# Side-chain swaps in a nanobody against a metal-sulfur cluster assembly factor

Target, a metal-sulfur cluster assembly factor from Anaerolineae: MTGLGSYSETKIERGEVEAIREALRGVFDPEIGMSVVDLGLIREIIPTEEGVEIKMILTTPFCPLASLMVSQVQSAAESAVDRPVKVTLGTEPWHPSMMSREWPA

Starting nanobody: QVQLVESGGGLVQPGGSLRLSCAASGFTVDDYLIGWYRQAPGKQRELVARFFDGDRKDYADSVKGRFTISGDNAKNTVYLQMNSLKPEDTAVYYCNAIDLYWRVGGGHPRYWGQGTQVTVSS

In silico complex, binder last:
Amino acid sequence: MTGLGSYSETKIERGEVEAIREALRGVFDPEIGMSVVDLGLIREIIPTEEGVEIKMILTTPFCPLASLMVSQVQSAAESAVDRPVKVTLGTEPWHPSMMSREWPA
Amino acid sequence: QVQLVESGGGLVQPGGSLRLSCAASGFTVDDYLIGWYRQAPGKQRELVARFFDGDRKDYADSVKGRFTISGDNAKNTVYLQMNSLKPEDTAVYYCNAIDLYWRVGGGHPRYWGQGTQVTVSS
């Protein structure tokens, strides 16, 4: 275990997370009309050796547009980084307290 | 029963001001995502401003610095103060409320007012 990442590795991983988050501000929930970032739908952005994993949720459990939203998140994130991106839906119930405290985020 | 009643529209000269009101009944405005939208003839309805929990506000770029959304919890009313009005602000303005805490049939309940006409002309 390297234990502590070098400054370059930590900065690169933080840069990827920031780049993805910035790109995702352009992806909107079509029901509410707010970005997936402002709504707090992006729960994790995890850099790995093989790519980046994104875990997201939805504001309603039976959203008929779920696959469209997942596709839009994946496309925006892949445009922001030079590595493969995998997006998965979580089962965590969404609550308005998850929204960004400042708008726009 | 949820109702939204808009008022304050009218005819005003360029550079003038208007204050729109959205009075709500059947719910507390600070529990809802409140928005002002507008629709000009031949155009799609667009967001103008939105407001949540008395604190969080967002504006369309075309109105930033000129329009201010605010609330008065005692009157259960949300306002849109429109200053420095331009002819391109001419539209029907709609108040909208979305219940972010309640889900019915896979969606959030949403409610619209009837709209109030704003006309900016010499």

The site consisted mostly of target loops. The binder's CDR1 and CDR2 gathered around target M34 and W103, while CDR3 reached target E31, I32, T59, T60 and the stretch from W94 to M99. Numbering is sequential along each chain rather than by an antibody scheme, and residues belong to the binder unless marked as the target's.

All structures and effects below were model predictions, untested by experiment. Each round applied its swaps to the template, the best design up to that point.

## 1. F52W and Y101H

F52 in CDR2 lay against target M99 and W103, and Y101 in CDR3 against target H95 and P96. Swapping in F52W and Y101H gave about the same predicted affinity, so the template stayed. The larger W52 also reached target P96, while H101 made no steady contact. A gain at one position may have offset a loss at the other.

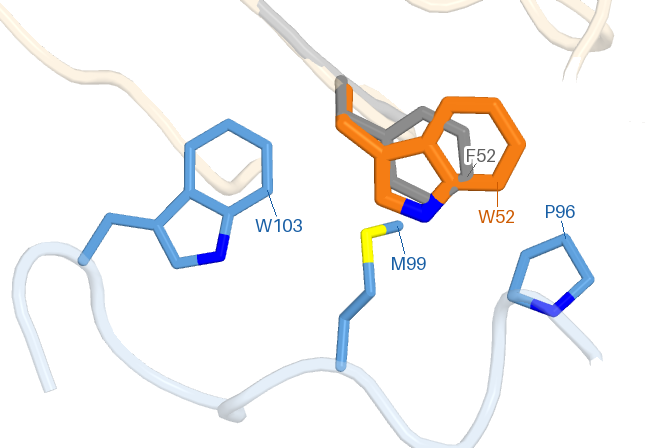
F52W beside target P96, M99 and W103, with the old side chain gray, the new one orange and target residues blue. Throughout, dashed lines are the polar contacts of just the one model drawn; the text counts only contacts that most of the models share.

## 2. L33F and R56N

L33 in CDR1 touched target M34 and W103. R56 in CDR2 hydrogen-bonded to the backbone of target S100 and lay along target R101 and W103. Given L33F and R56N, affinity was expected to decrease sharply. The variant could not be placed reliably on the target. Crowding by phenylalanine and the shorter reach of asparagine were both plausible causes.

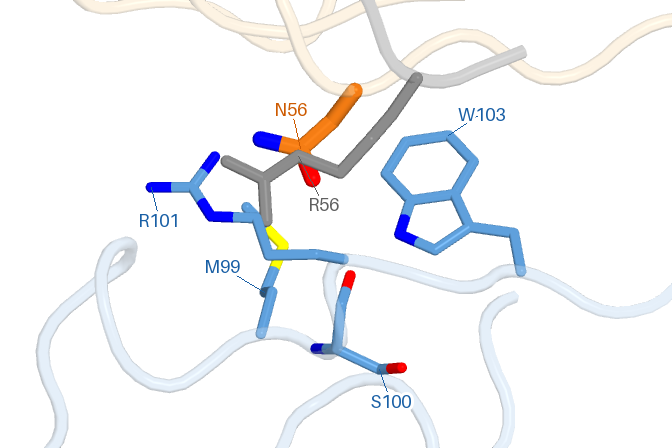
R56N with target M99, S100, R101 and W103.

## 3. F52E, I98V and G106N

F52 rested on target M99 and W103. In CDR3, I98 only grazed target I32, and G106 target E31 and T60. Assessed with F52E, I98V and G106N, the binder was predicted to underperform the template badly. No dependable pose emerged. Putting a carboxylate against methionine and tryptophan was a likely cost, though the other swaps could have contributed.

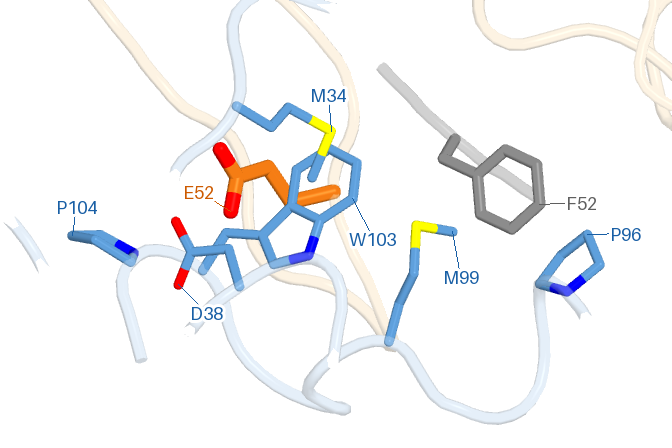
F52E, overlaid on the template's pose, with target M34, D38, P96, M99, W103 and P104.

## 4. G106F and R110F

G106 sat at the fringe of target E31 and T60, and R110, also in CDR3, hydrogen-bonded to the backbone of target E31. With G106F and R110F in place, modelled binding fell steeply. The binding geometry became uncertain. A phenyl ring could not supply arginine's hydrogen bond, and another in place of glycine may have distorted the loop.

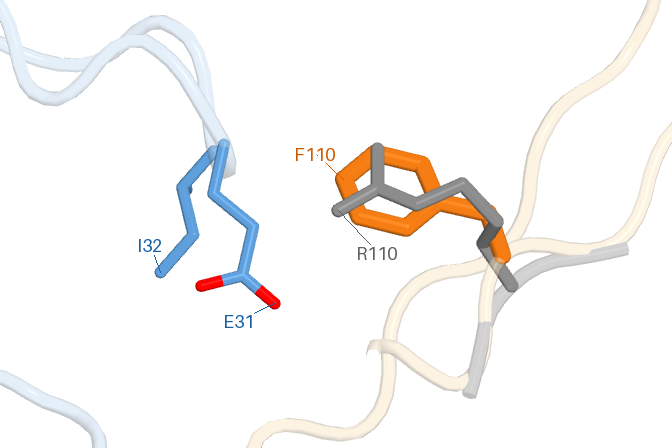
R110F, overlaid on the template's pose, with target E31 and I32.

## 5. K57T, R103L and H108D

K57 in CDR2 brushed target W103. In CDR3, R103 hydrogen-bonded to the backbones of target T59 and W94 and touched target T60. H108 nestled among target I32, T59 and T60, hydrogen-bonding to that T59 and, through its own backbone, to target E31.

The model suggested that K57T, R103L and H108D left affinity far lower than before. There was no trustworthy pose to inspect. Leucine could not keep arginine's hydrogen bonds, and aspartate may have been repelled by target E31.

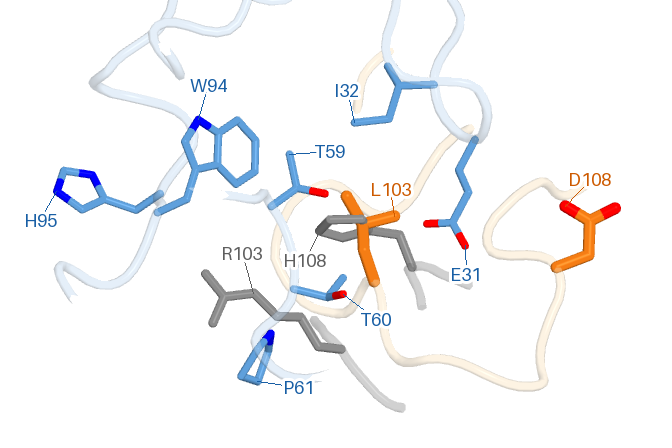
R103L and H108D with target E31, I32, T59, T60, P61, W94 and H95.

## 6. L33I and R56N

L33 contacted target M34 and W103, while R56 spanned target S100, R101 and W103. The variant carrying L33I and R56N showed a large loss of predicted affinity, and its placement was unresolved. The repeat of round 2's result with a milder swap at 33 cast suspicion on R56N, although isoleucine's different branching might also have fitted poorly.

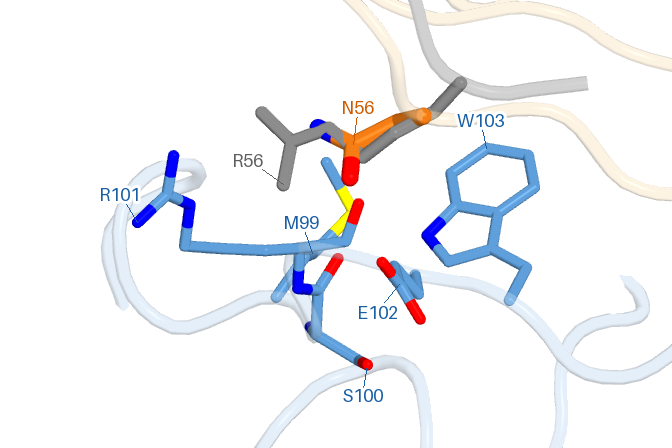
R56N with target M99, S100, R101, E102 and W103.

## 7. K57T and R103H

K57 hardly met target W103, whereas R103 touched target T60 and bonded to the backbones of target T59 and W94. With K57T and R103H, affinity was expected to increase, and this variant became the template.

T57 remained peripheral. H103 gave up the hydrogen bonds and settled against target T60 and P61, suggesting that a compact ring suited this threonine-proline surface. The contacts pointed toward R103H, but neither swap was tried alone.

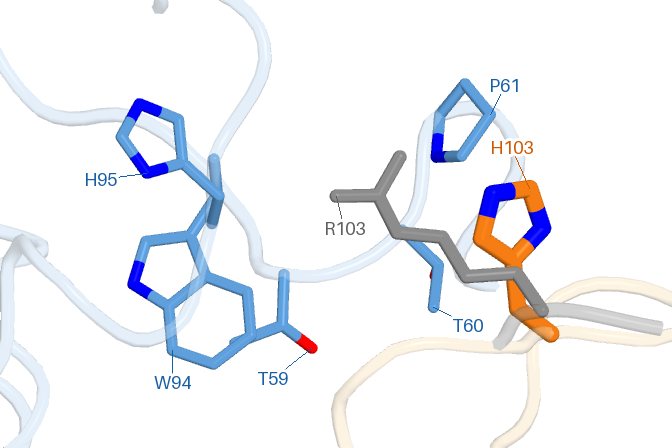
R103H with target T59, T60, P61, W94 and H95.

## 8. D58M and H108S

D58 in CDR2 bordered target W103. H108 touched target E31, I32, T59 and T60, with its hydrogen bonds intact. On assessment, the binder with D58M and H108S fell far short of the template in predicted binding. Its contacts could not be assigned with confidence. Serine was probably too small to fill the histidine's place, though losing aspartate at 58 may also have mattered.

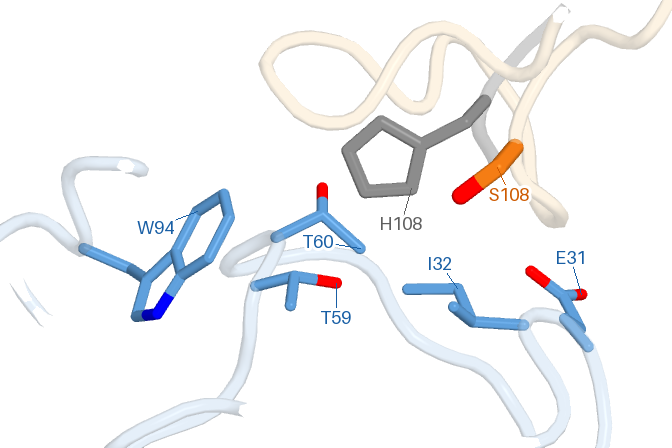
H108S with target E31, I32, T59, T60 and W94.

## 9. R56Y, T57D and L100Y

In this template, R56 bonded to the backbones of target M99 and S100 and lay against target W103 and the like-charged target R101. T57 skimmed target W103, and L100 in CDR3 sat among target I32, W94, P96 and M99.

With R56Y, T57D and L100Y installed, computed binding dropped heavily, and no clear pose remained. Tyrosine may have been unable to reproduce the backbone bonds at 56, or been too large and polar for the patch at 100.

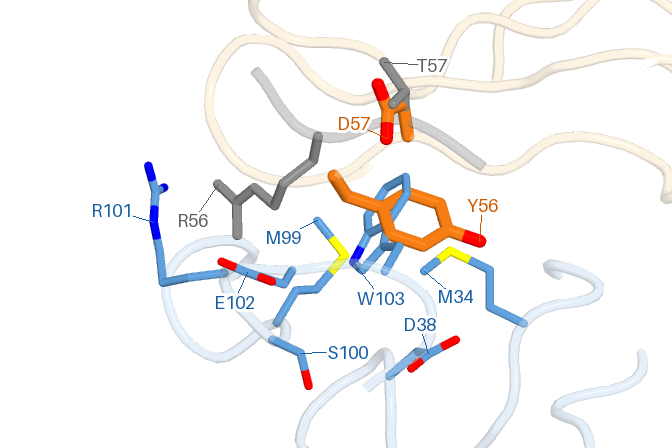
R56Y and T57D, overlaid on the template's pose, with target M34, D38, M99, S100, R101, E102 and W103.

## 10. T57R, G106S and G107L

T57 made only glancing contact with target W103, as did G107 with target E31 and T60. The backbone of G106 hydrogen-bonded to target T60. According to the model, T57R, G106S and G107L left affinity higher than before, and all were carried forward.

L107 now leaned on target E31, S106 kept the backbone bond, and R57 stayed marginal. Elsewhere, F52 lost a contact it had in the template with target P96. The added surface of leucine was the most visible explanation, though it was not isolated.

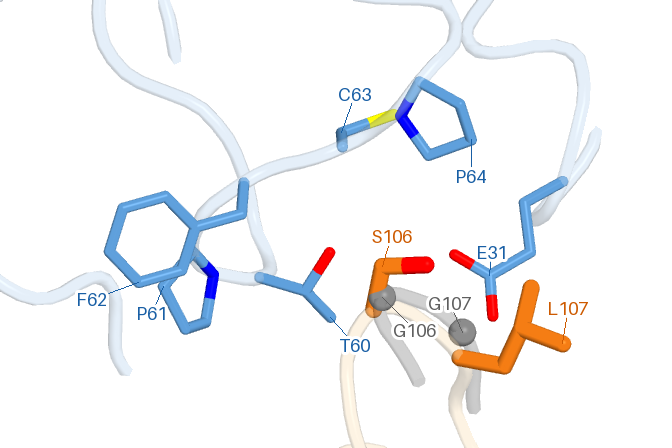
G106S and G107L with target E31, T60, P61, F62, C63 and P64.

## 11. L33R and R56Q

L33 lay on target M34 and W103, and R56 held the backbone of target S100 while flanking target R101 and W103. Introducing L33R and R56Q led to a large predicted loss of affinity. The model found no convincing arrangement. A charge at 33 probably suited the nonpolar surface poorly, and glutamine may have lacked the reach needed at 56.

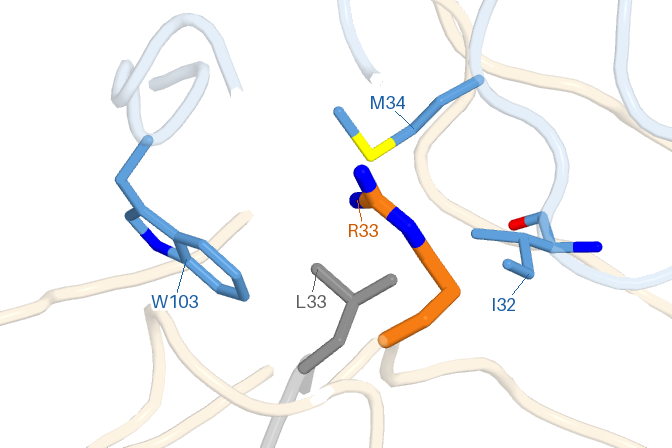
L33R with target I32, M34 and W103.

## 12. S106G and R110H

S106 bonded through its backbone to target T60. R110 rested against target E31, forming both a salt bridge and a hydrogen bond to that residue's backbone. Following S106G and R110H, affinity was predicted to increase, making this the new template.

G106 kept the backbone bond, and H110 touched and hydrogen-bonded to target E31 without the salt bridge. F52 regained target P96 and L107 reached target P64, while L100 lost target I32 and P96. Flexible glycine and compact histidine may together have let the loop settle more favorably.

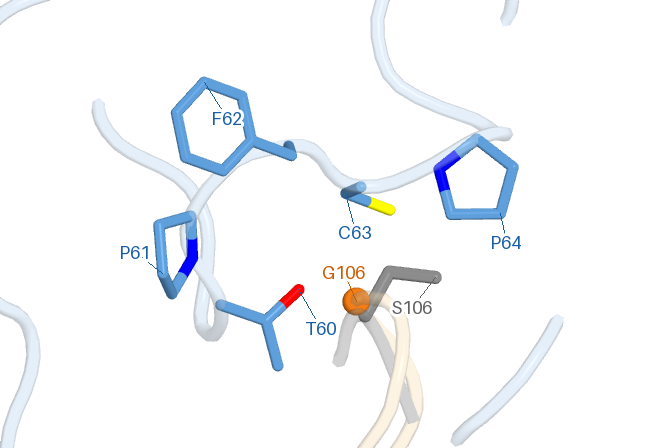
S106G with target T60, P61, F62, C63 and P64.

## 13. D58S and L100F

D58 touched target W103 near the like-charged target D38, and L100 lay on target W94 and M99. Evaluated with D58S and L100F, the binder was predicted to trail the template by a wide margin.

S58 still touched target W103, F100 added target I32 and P96, and I98 also met target I32. However, Y101 left target H95, and H110 lost its hydrogen bond to target E31. The bulkier ring may have displaced CDR3, outweighing any relief of charge repulsion at 58.

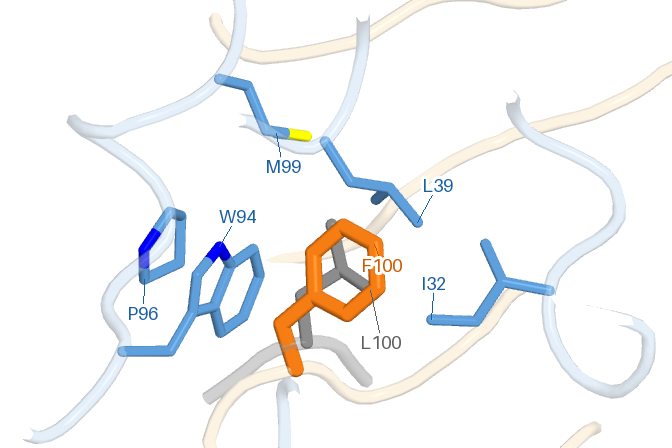
L100F with target I32, L39, W94, P96 and M99.

## 14. L107R and H108R

L107 bridged target E31 and P64, and H108 occupied its niche among target E31, I32, T59 and T60. With L107R and H108R in place, predicted binding fell sharply.

R108 formed a salt bridge with target E31 and bonded to the backbone of target T59, but no longer lay against target T59 and T60. R107 scarcely reached target E31. H103 lost target T60 and P61, and Y101 lost target H95, although L100 regained target P96. Complementary charge apparently could not replace the close fit along this loop.

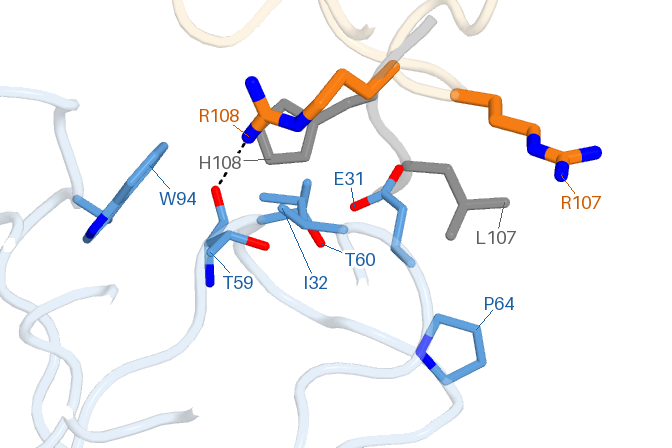
H108R and L107R with target E31, I32, T59, T60, P64 and W94.

## 15. D58S, L100F and Y101L

D58 adjoined target W103, L100 target W94 and M99, and Y101 target H95 and P96. The model indicated that D58S, L100F and Y101L left affinity much lower than before.

S58, F100 and I98 made the same contacts as in round 13, and H110 again lost its bond to target E31. L101 found no lasting partner, so a smaller neighbor did not appear to help accommodate the phenylalanine.

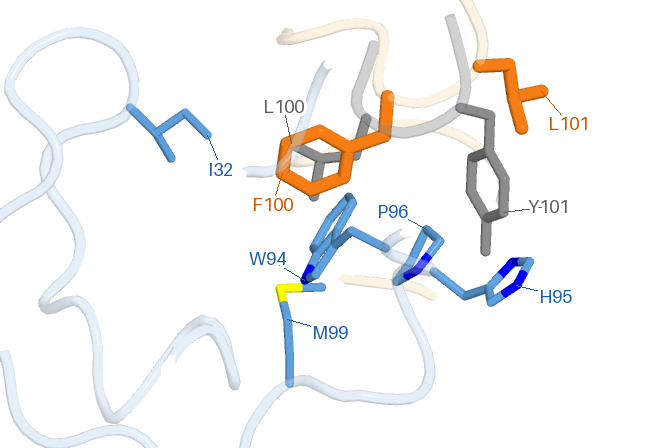
L100F and Y101L with target I32, W94, H95, P96 and M99.

## 16. R56F and L107Y

R56 bonded to the backbone of target S100 and ran beside target R101 and W103, while L107 touched target E31 and P64. The pairing of R56F and L107Y produced a loss of predicted affinity.

Y107 kept leucine's contacts and added target L65. F56 lay on target M34 and W103 without the backbone bond, and L33, R50 and F52 all lost contact with that tryptophan. The ring at 56 seemed to disrupt the shared hold on it.

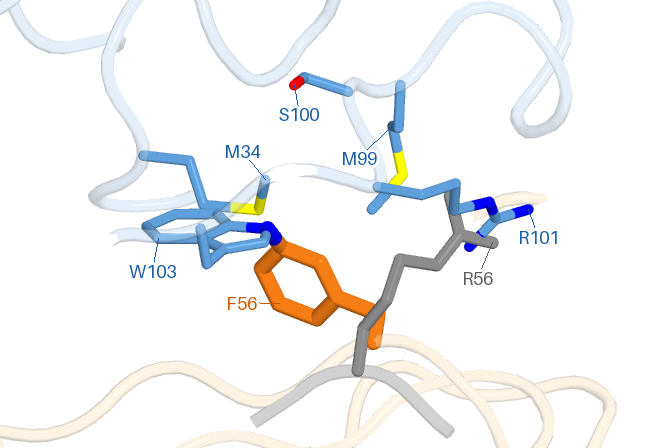
R56F with target M34, M99, S100, R101 and W103.

## 17. R57T and L100F

R57 lightly brushed target W103, and L100 rested on target W94 and M99. Under R57T and L100F, affinity was expected to decrease. T57 was just as marginal, while F100 again added target I32 and P96 and Y101 lost target H95. The loss was smaller than in rounds 13 and 15, hinting that D58S had carried a cost of its own.

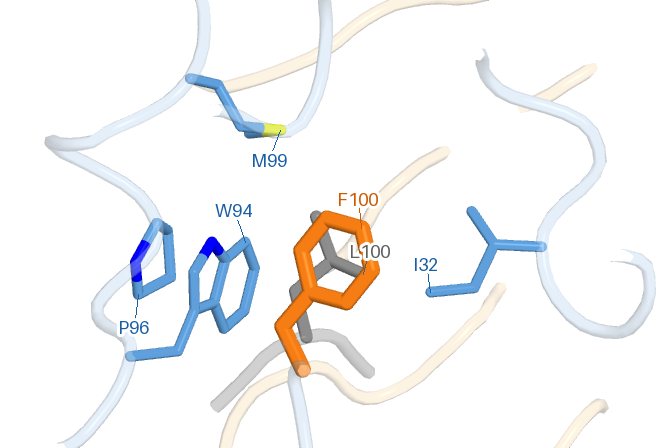
L100F with target I32, W94, P96 and M99.

## 18. D30S and L100F

D30 in CDR1 had no stable contact with the target, and L100 touched target W94 and M99. Assessed with D30S and L100F, the binder underperformed the template in predicted affinity.

S30 stayed out of contact, and F100 met target I32, W94, P96 and M99 with nothing lost elsewhere. The contacts did not explain the decline, but its recurrence with different partner swaps suggested that phenylalanine fitted less well than leucine.

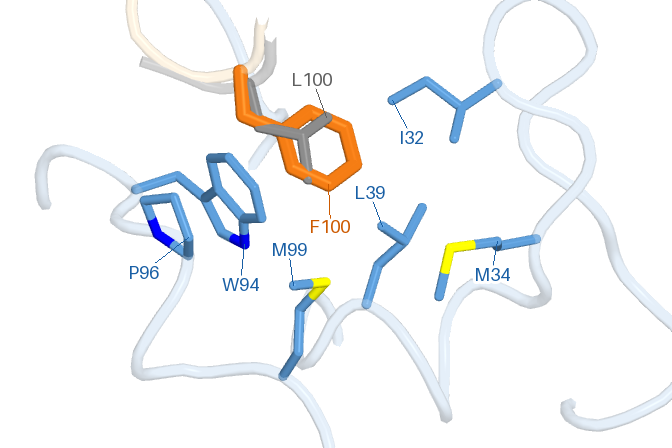
L100F with target I32, M34, L39, W94, P96 and M99.

## 19. L100A and L107Q

L100 covered target W94 and M99, and L107 target E31 and P64. Once L100A and L107Q were in place, modelled binding fell a long way. The complex had no reliable geometry. Alanine probably left the nonpolar patch underfilled, and polar glutamine may have been a poorer partner for target P64.

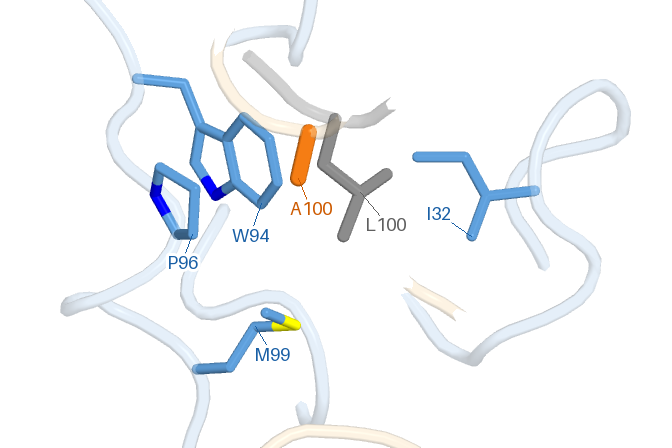
L100A with target I32, W94, P96 and M99.

## The final design and what the target wants

The best design was the template from round 12: QVQLVESGGGLVQPGGSLRLSCAASGFTVDDYLIGWYRQAPGKQRELVARFFDGDRRDYADSVKGRFTISGDNAKNTVYLQMNSLKPEDTAVYYCNAIDLYWHVGGLHPHYWGQGTQVTVSS

It carried K57R, R103H, G107L and R110H, with position 106 back at glycine. Its predicted binding was far better than that of the starting nanobody. The interface was modelled with confidence and included a salt bridge from D53 to target R101.

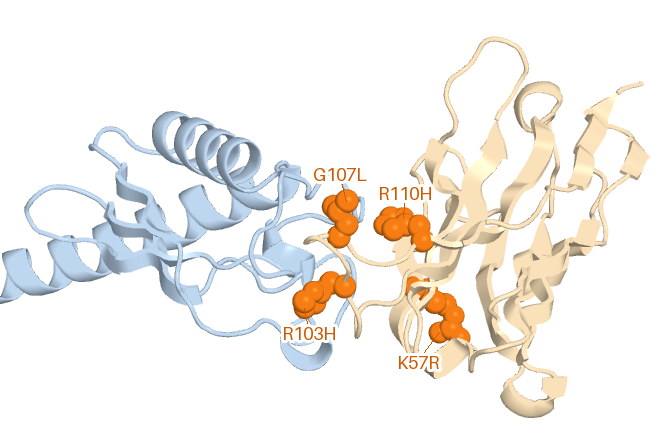
The whole final complex, with the target pale blue, the binder pale orange and side chains that differ from the start as orange spheres.

Because swaps always came in groups, preferences at single positions remained inferences. Around target M34 and W103, the predictions favored a shared hold by aliphatic L33, aromatic F52, D58 and the long side chains of R50 and R56, which also bonded to the target backbone. Every variant that replaced L33, R56 or D58 fared worse, even though the latter two sat near like charges. Tryptophan at 52 appeared tolerable, and position 57 stayed peripheral.

Along target E31 and the target loop from T59 to P64, the predictions favored compact, polar histidine rings at 103, 108 and 110, with glycine at 106 and a nonpolar leucine at 107. Against target W94 to M99, they favored a medium-sized leucine at 100 beside an aromatic tyrosine at 101.

The changes to avoid, on these predictions, were a charge at 33 or 52, an aromatic or very small side chain at 100, and aspartate, serine or arginine at 108. An extra contact or salt bridge did not reliably improve predicted binding, particularly when neighboring residues lost their own hold on the target.